# A nanobody on the hydrophobic face of a GDSL-like hydrolase

The starting design is a nanobody that sets its CDR2 and CDR3 against a largely hydrophobic surface of a GDSL-like lipase/acylhydrolase family protein from Bacillota. All structures and binding effects described here come from computation, not experiment.

Target sequence: MMQLRTKTIVCFGDSNTWGYDAKTELRFDDQTRWTGLLATYLDSSYRVVEEGLSGRTSVCEDPLFEGLSGLSYLHPCLMSHSPLDLVIIMLGTNDTKARFGLTSYNIAQGIVRLAKKARGTVSGIGGRSPEVLVIAPPPIGEKYTKLQ

Starting nanobody: QVQLVESGGGLVQAGGSLRLSCAASGRTSSIINVGWFRQAPGKEREIVGAILWPIDLTYYADSVRGRVTISRDYAQNTVYLQMNSLKPEDTAVYYCAAAVLLRGGLIPKEDQYNYWGQGTQVTVSS

Backbone model:
Amino acid sequence: MMQLRTKTIVCFGDSNTWGYDAKTELRFDDQTRWTGLLATYLDSSYRVVEEGLSGRTSVCEDPLFEGLSGLSYLHPCLMSHSPLDLVIIMLGTNDTKARFGLTSYNIAQGIVRLAKKARGTVSGIGGRSPEVLVIAPPPIGEKYTKLQ
Amino acid sequence: QVQLVESGGGLVQAGGSLRLSCAASGRTSSIINVGWFRQAPGKEREIVGAILWPIDLTYYADSVRGRVTISRDYAQNTVYLQMNSLKPEDTAVYYCAAAVLLRGGLIPKEDQYNYWGQGTQVTVSS
Repeated sequence: MMQLRTKTIVCFGDSNTWGYDAKTELRFDDQTRWTGLLATYLDSSYRVVEEGLSGRTSVCEDPLFEGLSGLSYLHPCLMSHSPLDLVIIMLGTNDTKARFGLTSYNIAQGIVRLAKKARGTVSGIGGRSPEVLVIAPPPIGEKYTKLQ
Repeated sequence: QVQLVESGGGLVQAGGSLRLSCAASGRTSSIINVGWFRQAPGKEREIVGAILWPIDLTYYADSVRGRVTISRDYAQNTVYLQMNSLKPEDTAVYYCAAAVLLRGGLIPKEDQYNYWGQGTQVTVSS
């Protein structure tokens, strides 16, 4: 059986998705960052689209840096990559920055809101929405910042 | 809570095939990933492969890639491990495990699996 269509997965995240290496201040190569490993495990019938932006939050606009709200960018992102089959959201690390003043409950609410927006965005094949998967960010031990 | 029960193990000749089943019960709606692991005598437990829930995305360890297939039956909350072209080195206790949370990526480490079955023995004779 021949497969005539490539299935598209959009990985929507922050520096944990972009692959920031704090030791070198460079990008992890595609054999180290999780989006690259995912592409290695998948066959050629899949296309992995990397949408990691350092500093991205779930919903908050960052008063110090332009363009970091996930909520503000999700729609154009999903539509630009349409048709897609799955969007993977890994966010929350930057939401913890002190300047946002968010509780863990507020951060969870923001991520739920973002996931609902993704489910409501008609960016799939045949007028459908993509499947949505939310992943908790990795432990922040090496990437924790106590700064505002 | 989630309970997992493996079945389908047994003795098989080299080159043969076997299908393992992992029946899930309890709060199965919380499961987002089911992995198959194996542990041979004197060795560390290793992942065989796993299936991710939203679109049934599967991945396999290099040692078994091309010889195994993971699938699921939604109505019965059962995950299958179909193993073909079996070799004596596939002899192990096989475990299914379920994760209700993924952290840091889609390829979970063993410690990210919250619920484990009791295991089923697979023995491949030469």

Numbering is sequential along each chain, with no antibody scheme. In CDR2, L52 and I55 lie on target strand residues L86, E131 and L133, while L57 and Y59 meet target Y41, L42 and Y46. Framework R65 hydrogen-bonds to the backbone of target Y41. In CDR3, L102 and G104 form backbone hydrogen bonds with target A136, and R103 runs along the proline-rich loop that follows it. Binder L106 sits between the target's helix (W34, L38) and strands (I88, L133, I135), with binder I107 against target L37.

## The target's strands and proline-rich loop

The first candidate combines L52D and I55L in CDR2, for a predicted loss. The original side chains cover target L133, L86 and E131, whereas the mutant cannot be placed reliably. An aspartate facing a leucine, with a glutamate nearby, is plausibly unfavorable, but the two mutations are not separated.

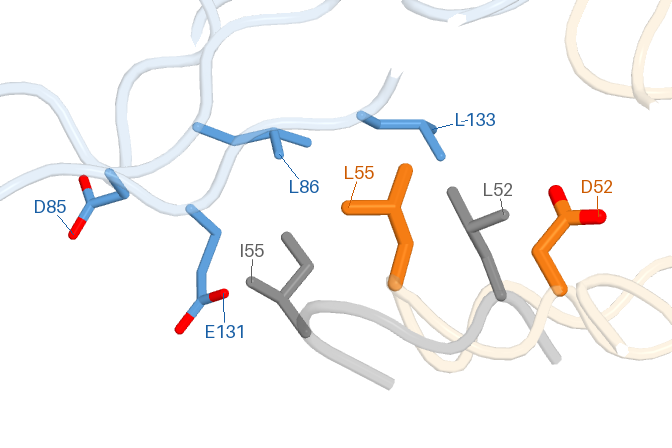
L52D and I55L near target L86, E131 and L133, with old side chains gray, new ones orange and target residues blue. The close-ups each come from a single predicted structure, whose polar contacts are dashed; the text goes by what most predictions agree on, which may be fewer bonds.

R103Y, in CDR3, gives a predicted loss. Arginine lies along target A136, P138 and P139, while tyrosine keeps only A136. The rigid ring may follow this loop less easily than an aliphatic chain does.

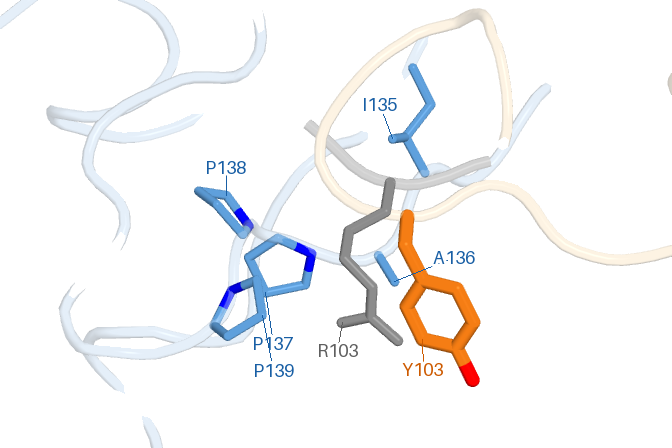
R103Y beside target residues I135 to P139.

## CDR1 and the base of CDR3

N33L in CDR1 brings a large predicted gain. Neither side chain touches the target consistently, so the effect is probably indirect, perhaps through support of the binding loops. Binder I47 now meets target Y41, binder Y59 reaches target L42, and binder Y60 forms a backbone hydrogen bond with target Y41, although binder L106 gives up target I88 and I135. This becomes the working design.

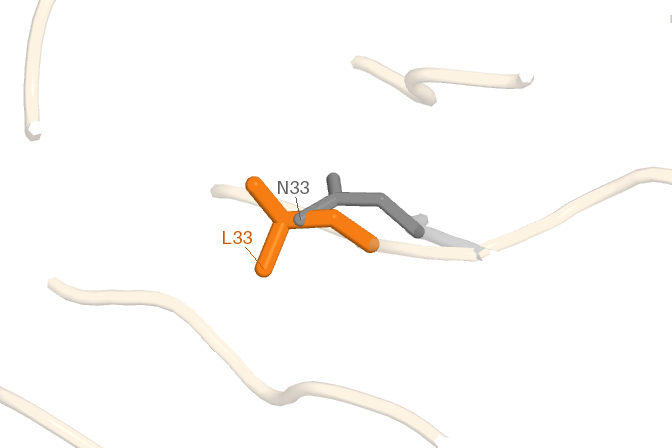
N33L, with no target residue close enough to be drawn.

Pairing L101D with G104N in CDR3 causes a large predicted loss. L101 only grazes target A136, while G104 bonds to its backbone, and the mutant has no dependable binding mode. Either the new charge or a side chain replacing glycine could be responsible.

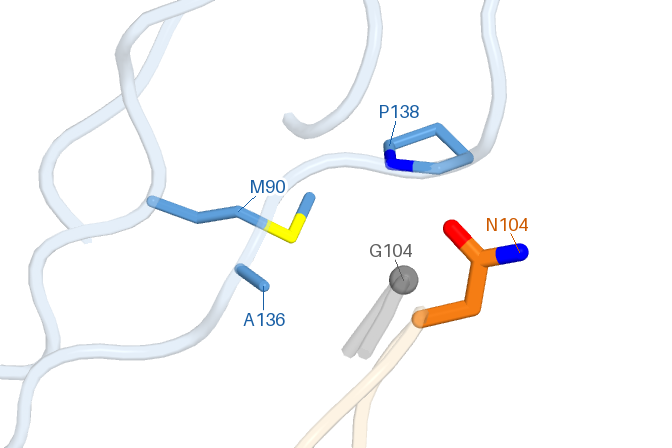
G104N laid onto the earlier pose, near target M90, A136 and P138.

## Around target A136 and the helix

For P54T in CDR2 together with G104I, the result is a large predicted loss. Position 54 makes no lasting contact either way. Isoleucine 104 trades the backbone bond to target A136 for contacts with target W34, L38 and I88, and the nanobody shifts. Binder I32 finds target L133, and binder G105 and I107 find target Y41, but the contacts gained with N33L disappear. The new side chain may pull the loop out of register, though P54T could contribute.

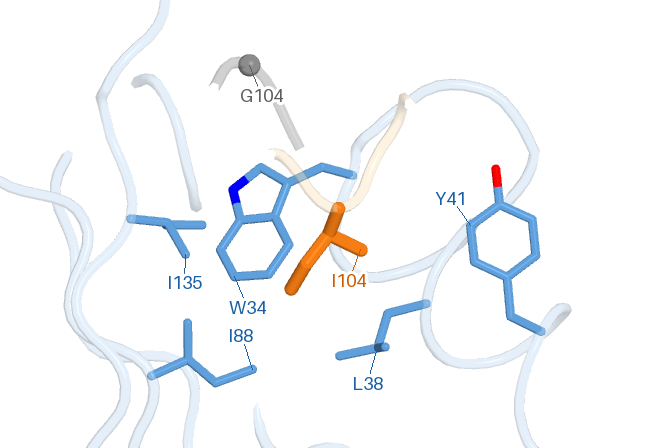
G104I near target W34, L38, Y41, I88 and I135, with the old binder laid onto the new pose.

Y59D with R103W also produces a large predicted loss. In the working design, Y59 covers target L38, Y41 and L42, and R103 both lines the proline-rich loop and hydrogen-bonds to the backbone of target P137. The mutant finds no reliable placement. A charge on the hydrophobic patch and a bulky ring against the loop are both plausible causes.

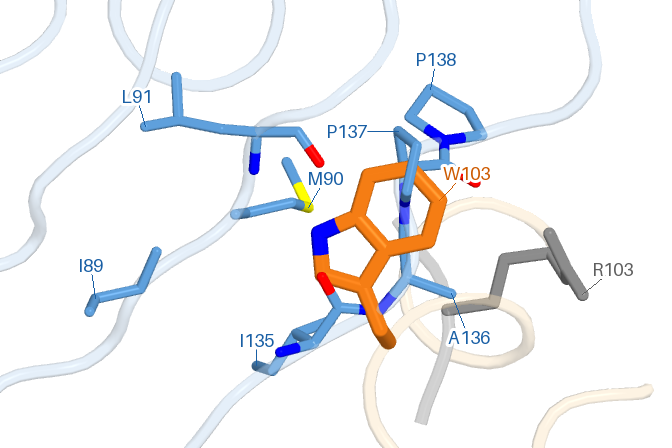
R103W laid onto the earlier pose, near target M90 and I135 to P138.

## The CDR2 patch and the base of CDR3

With L57P alone, the predicted loss is large. Leucine nestles among target I9, L42 and Y46, and with proline there is no convincing complex. Proline offers less hydrophobic reach and constrains the backbone, either of which could matter.

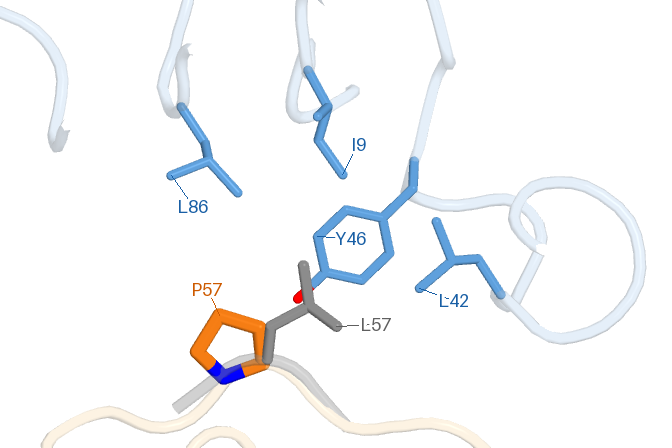
L57P laid onto the earlier pose, near target I9, L42, Y46 and L86.

L101T comes out as a predicted loss. Leucine's faint contact with target A136 vanishes with threonine. So small a contact hardly explains the result, and the leucine may also help shape CDR3.

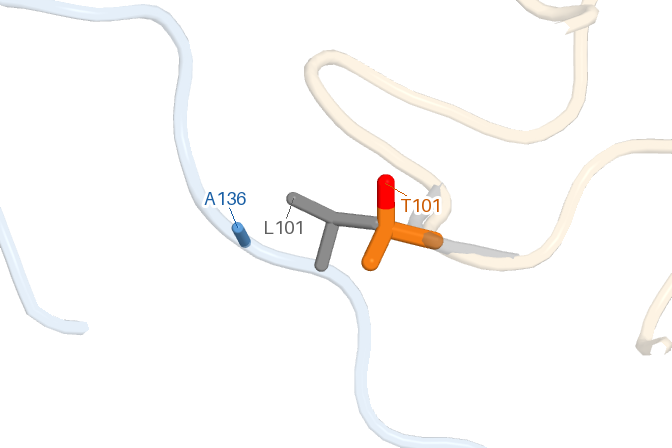
L101T beside target A136.

A large predicted loss follows L57D. The contacts with target I9, L42 and Y46 again give way to an uncertain placement. Aspartate constrains the backbone much less than proline, so the likely common cause is removing leucine from a hydrophobic site, here compounded by adding a charge.

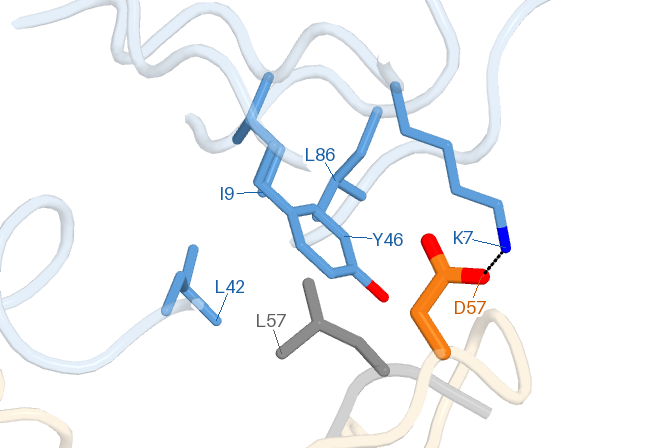
L57D near target K7, I9, L42, Y46 and L86.

Y59L yields a large predicted gain. Tyrosine touches target L38, Y41 and L42, and leucine keeps the last two. Across the interface, binder L106 picks up target I88 and L133 while leaving W34, binder I107 gains target L37, and binder I47 leaves target Y41. The smaller side chain may let CDR3 settle closer to the strands. Y59L joins N33L in the working design.

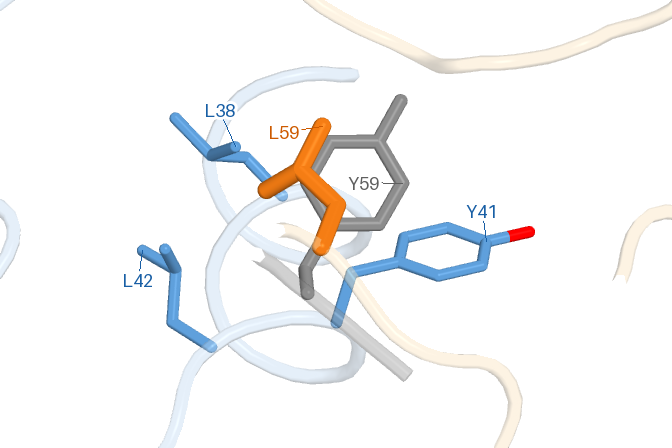
Y59L against target L38, Y41 and L42.

## The tip of CDR3

R103I leaves predicted binding about unchanged. Arginine's firm contacts and its hydrogen bond to target P137 are replaced by light touches from target I135 to P139. Binder L106 also loses target L133, and binder I107 loses target L38. Apparently neither the charge nor that bond is essential if an aliphatic chain stays near the loop. The working design keeps arginine.

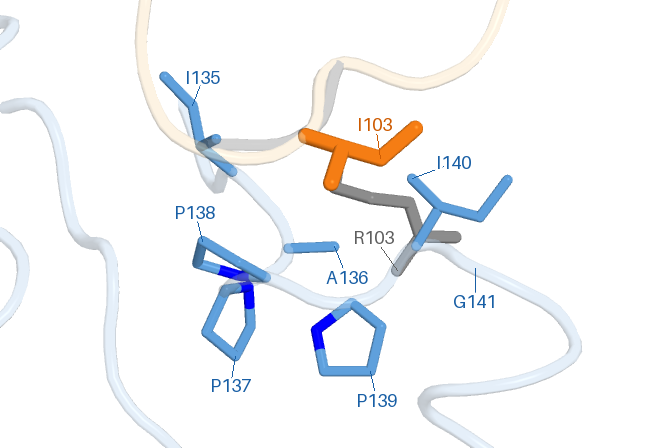
R103I along target residues I135 to G141.

L106M incurs a large predicted loss. Leucine bridges target L38, I88 and L133, but methionine holds no consistent contact. Its neighbors loosen too, with binder R103 losing target A136 and P139, and binder I107 losing target W34. Methionine is also hydrophobic, so leucine's branched shape probably matters for seating the loop.

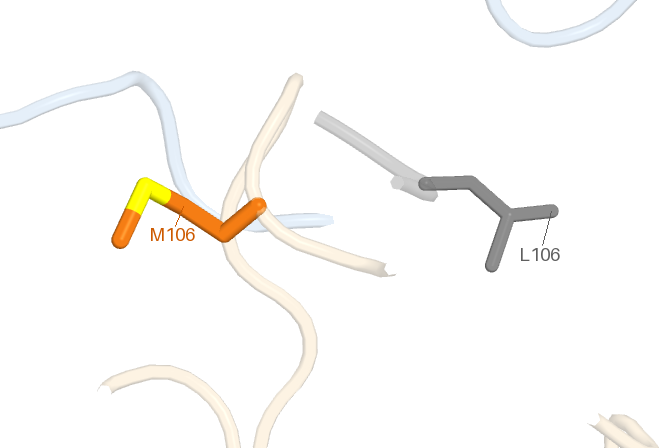
L106M with the old binder laid onto the new pose and no target residue close enough to be drawn.

Combining R103Y and G105M gives a predicted loss. Tyrosine again keeps only target A136. Glycine 105 merely brushes target W34, M90 and I135, whereas methionine rests against target W34 and L147, and binder L106 loses target I88. R103Y alone was unfavorable in the starting design, so methionine's own effect is unclear, but its added contacts do not rescue the pair.

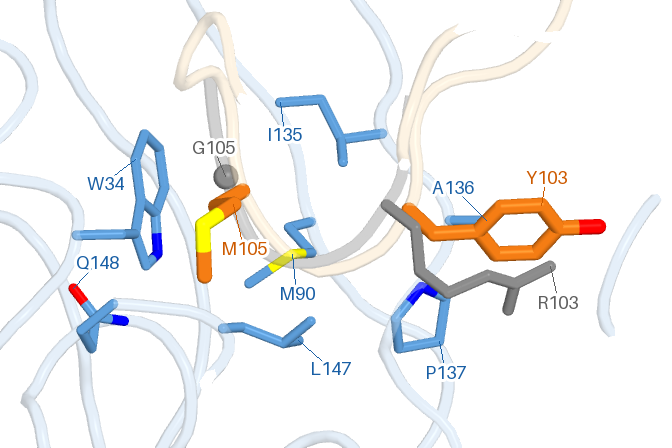
R103Y and G105M near target W34, M90, I135, A136, P137 and L147.

The candidate carrying R103E and G105F shows a large predicted loss. Glutamate retains only target P139 from arginine's contacts. Phenylalanine, in place of the lightly touching glycine, lies against target W34 and L38, while binder L106 loses target L38, I88 and L133. The ring may displace that leucine, although the charge reversal could share the blame.

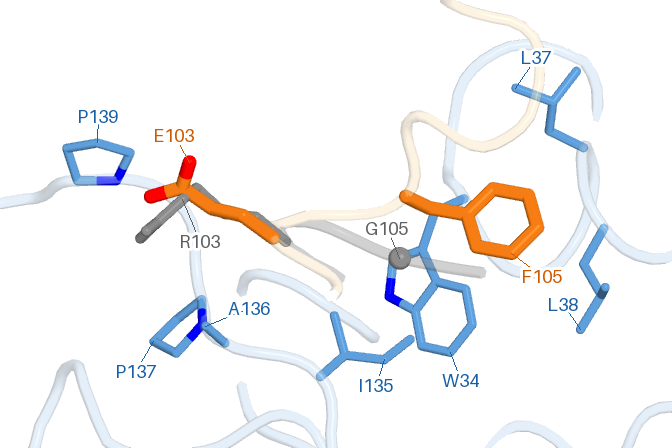
R103E and G105F near target W34, L37, L38, I135, A136 and P139.

## Where CDR3 meets the strand

P54N and L102I together deliver a predicted gain. Position 54 remains off the target, and isoleucine 102 preserves leucine's contacts with target L133 and I135 and its backbone bond to A136. The additions lie elsewhere: binder I55 reaches target L133, binder L59 reaches target L38, and binder L101 firms up against target A136. A β-branched residue might favor an extended backbone at 102, or asparagine might relax the CDR2 turn, but neither is tested alone. Both enter the working design.

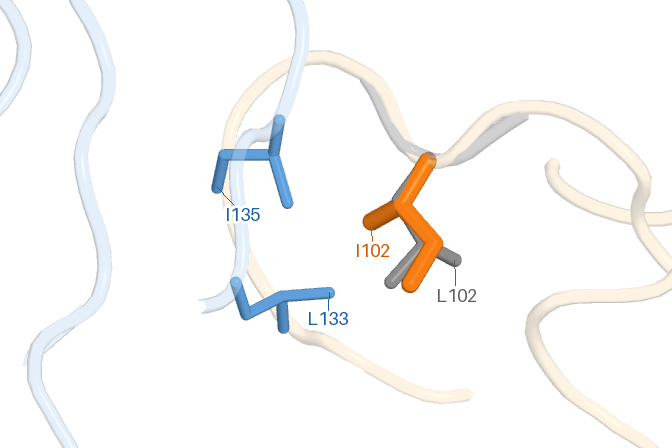
L102I against target L133 and I135.

R103Q with G104I results in a large predicted loss. Glutamine only skims target A136, P138 and P139, without arginine's hydrogen bond. Isoleucine 104 again exchanges the backbone bond to target A136 for hydrophobic contacts, now with target W34, I88 and I135, and binder L101 loses target A136. Every candidate replacing G104 has a large predicted loss, which suggests glycine matters, though each carries a second mutation.

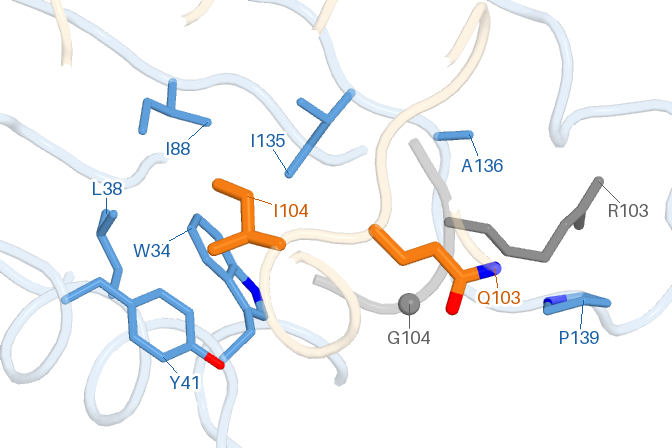
R103Q and G104I near target W34, I88, I135, A136 and P139, with the old binder laid onto the new pose.

## Between the helix and the strands

L59Y restores the original tyrosine, at a predicted loss. Both residues touch target L38, Y41 and L42. However, binder L106 moves back to target W34 and away from I88 and L133, and binder L101 loses target A136. This mirrors Y59L and supports the idea that bulk at 59 affects how CDR3 sits.

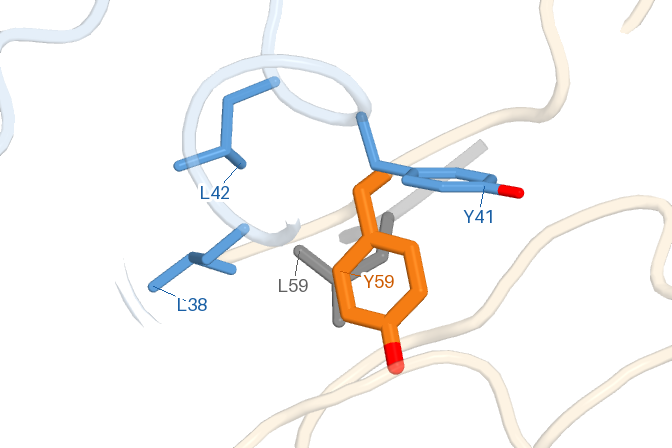
L59Y against target L38, Y41 and L42.

For L106I, the outcome is a predicted loss. Both isomers contact target L38, I88 and L133, so the contacts do not explain the difference. Branching closer to the backbone may fit less well, consistent with the sensitivity to shape suggested by methionine.

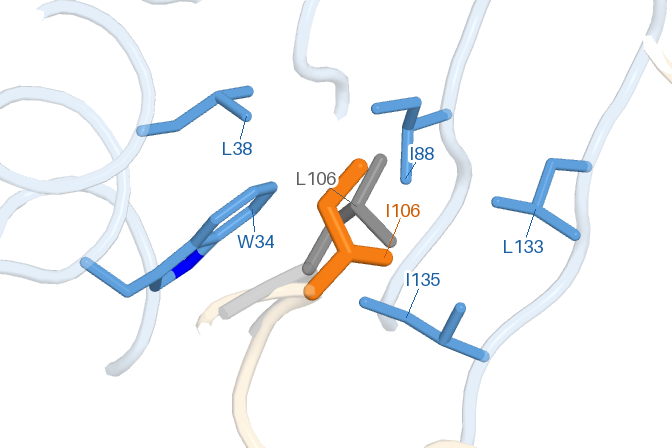
L106I among target W34, L38, I88, L133 and I135.

## What this surface wants

The best design carries N33L, P54N, Y59L and L102I. It shows a large predicted gain over the start, with a confidently modelled interface.

Final nanobody: QVQLVESGGGLVQAGGSLRLSCAASGRTSSIILVGWFRQAPGKEREIVGAILWNIDLTLYADSVRGRVTISRDYAQNTVYLQMNSLKPEDTAVYYCAAAVLIRGGLIPKEDQYNYWGQGTQVTVSS

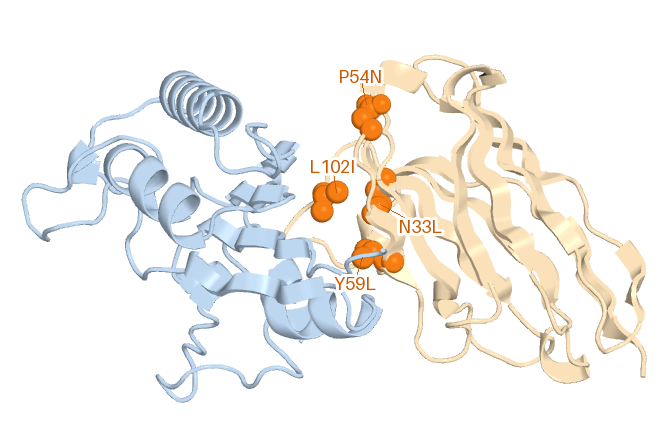
The final complex, with the target pale blue, the binder pale orange and the side chains that differ from the start as orange spheres.

The predictions favor well-fitted aliphatic side chains across this face. Binder position 57 wants leucine against target I9 and Y46, rather than proline or aspartate. Position 59 prefers leucine to tyrosine on target L38, Y41 and L42, and position 106 prefers leucine to methionine or isoleucine between target L38, I88 and L133. Binder L52, I55 and I102 cover the strands, while I107 and P108, never mutated, cover the helix. Away from the contact surface, leucine is favored over asparagine at 33.

Hydrogen bonds to the target's backbone frame this patch: binder Y60 and R65 hold the end of the helix around target Y41, and binder I102 and G104 hold target A136. The predictions favor keeping leucine at 101, and arginine or isoleucine rather than tyrosine at 103. Glycine is the safer choice at 104 and 105, though that evidence comes only from paired mutations. Avoid acidic residues on the hydrophobic patch, and be wary of added bulk at the CDR3 tip, where new contacts come at the expense of existing ones.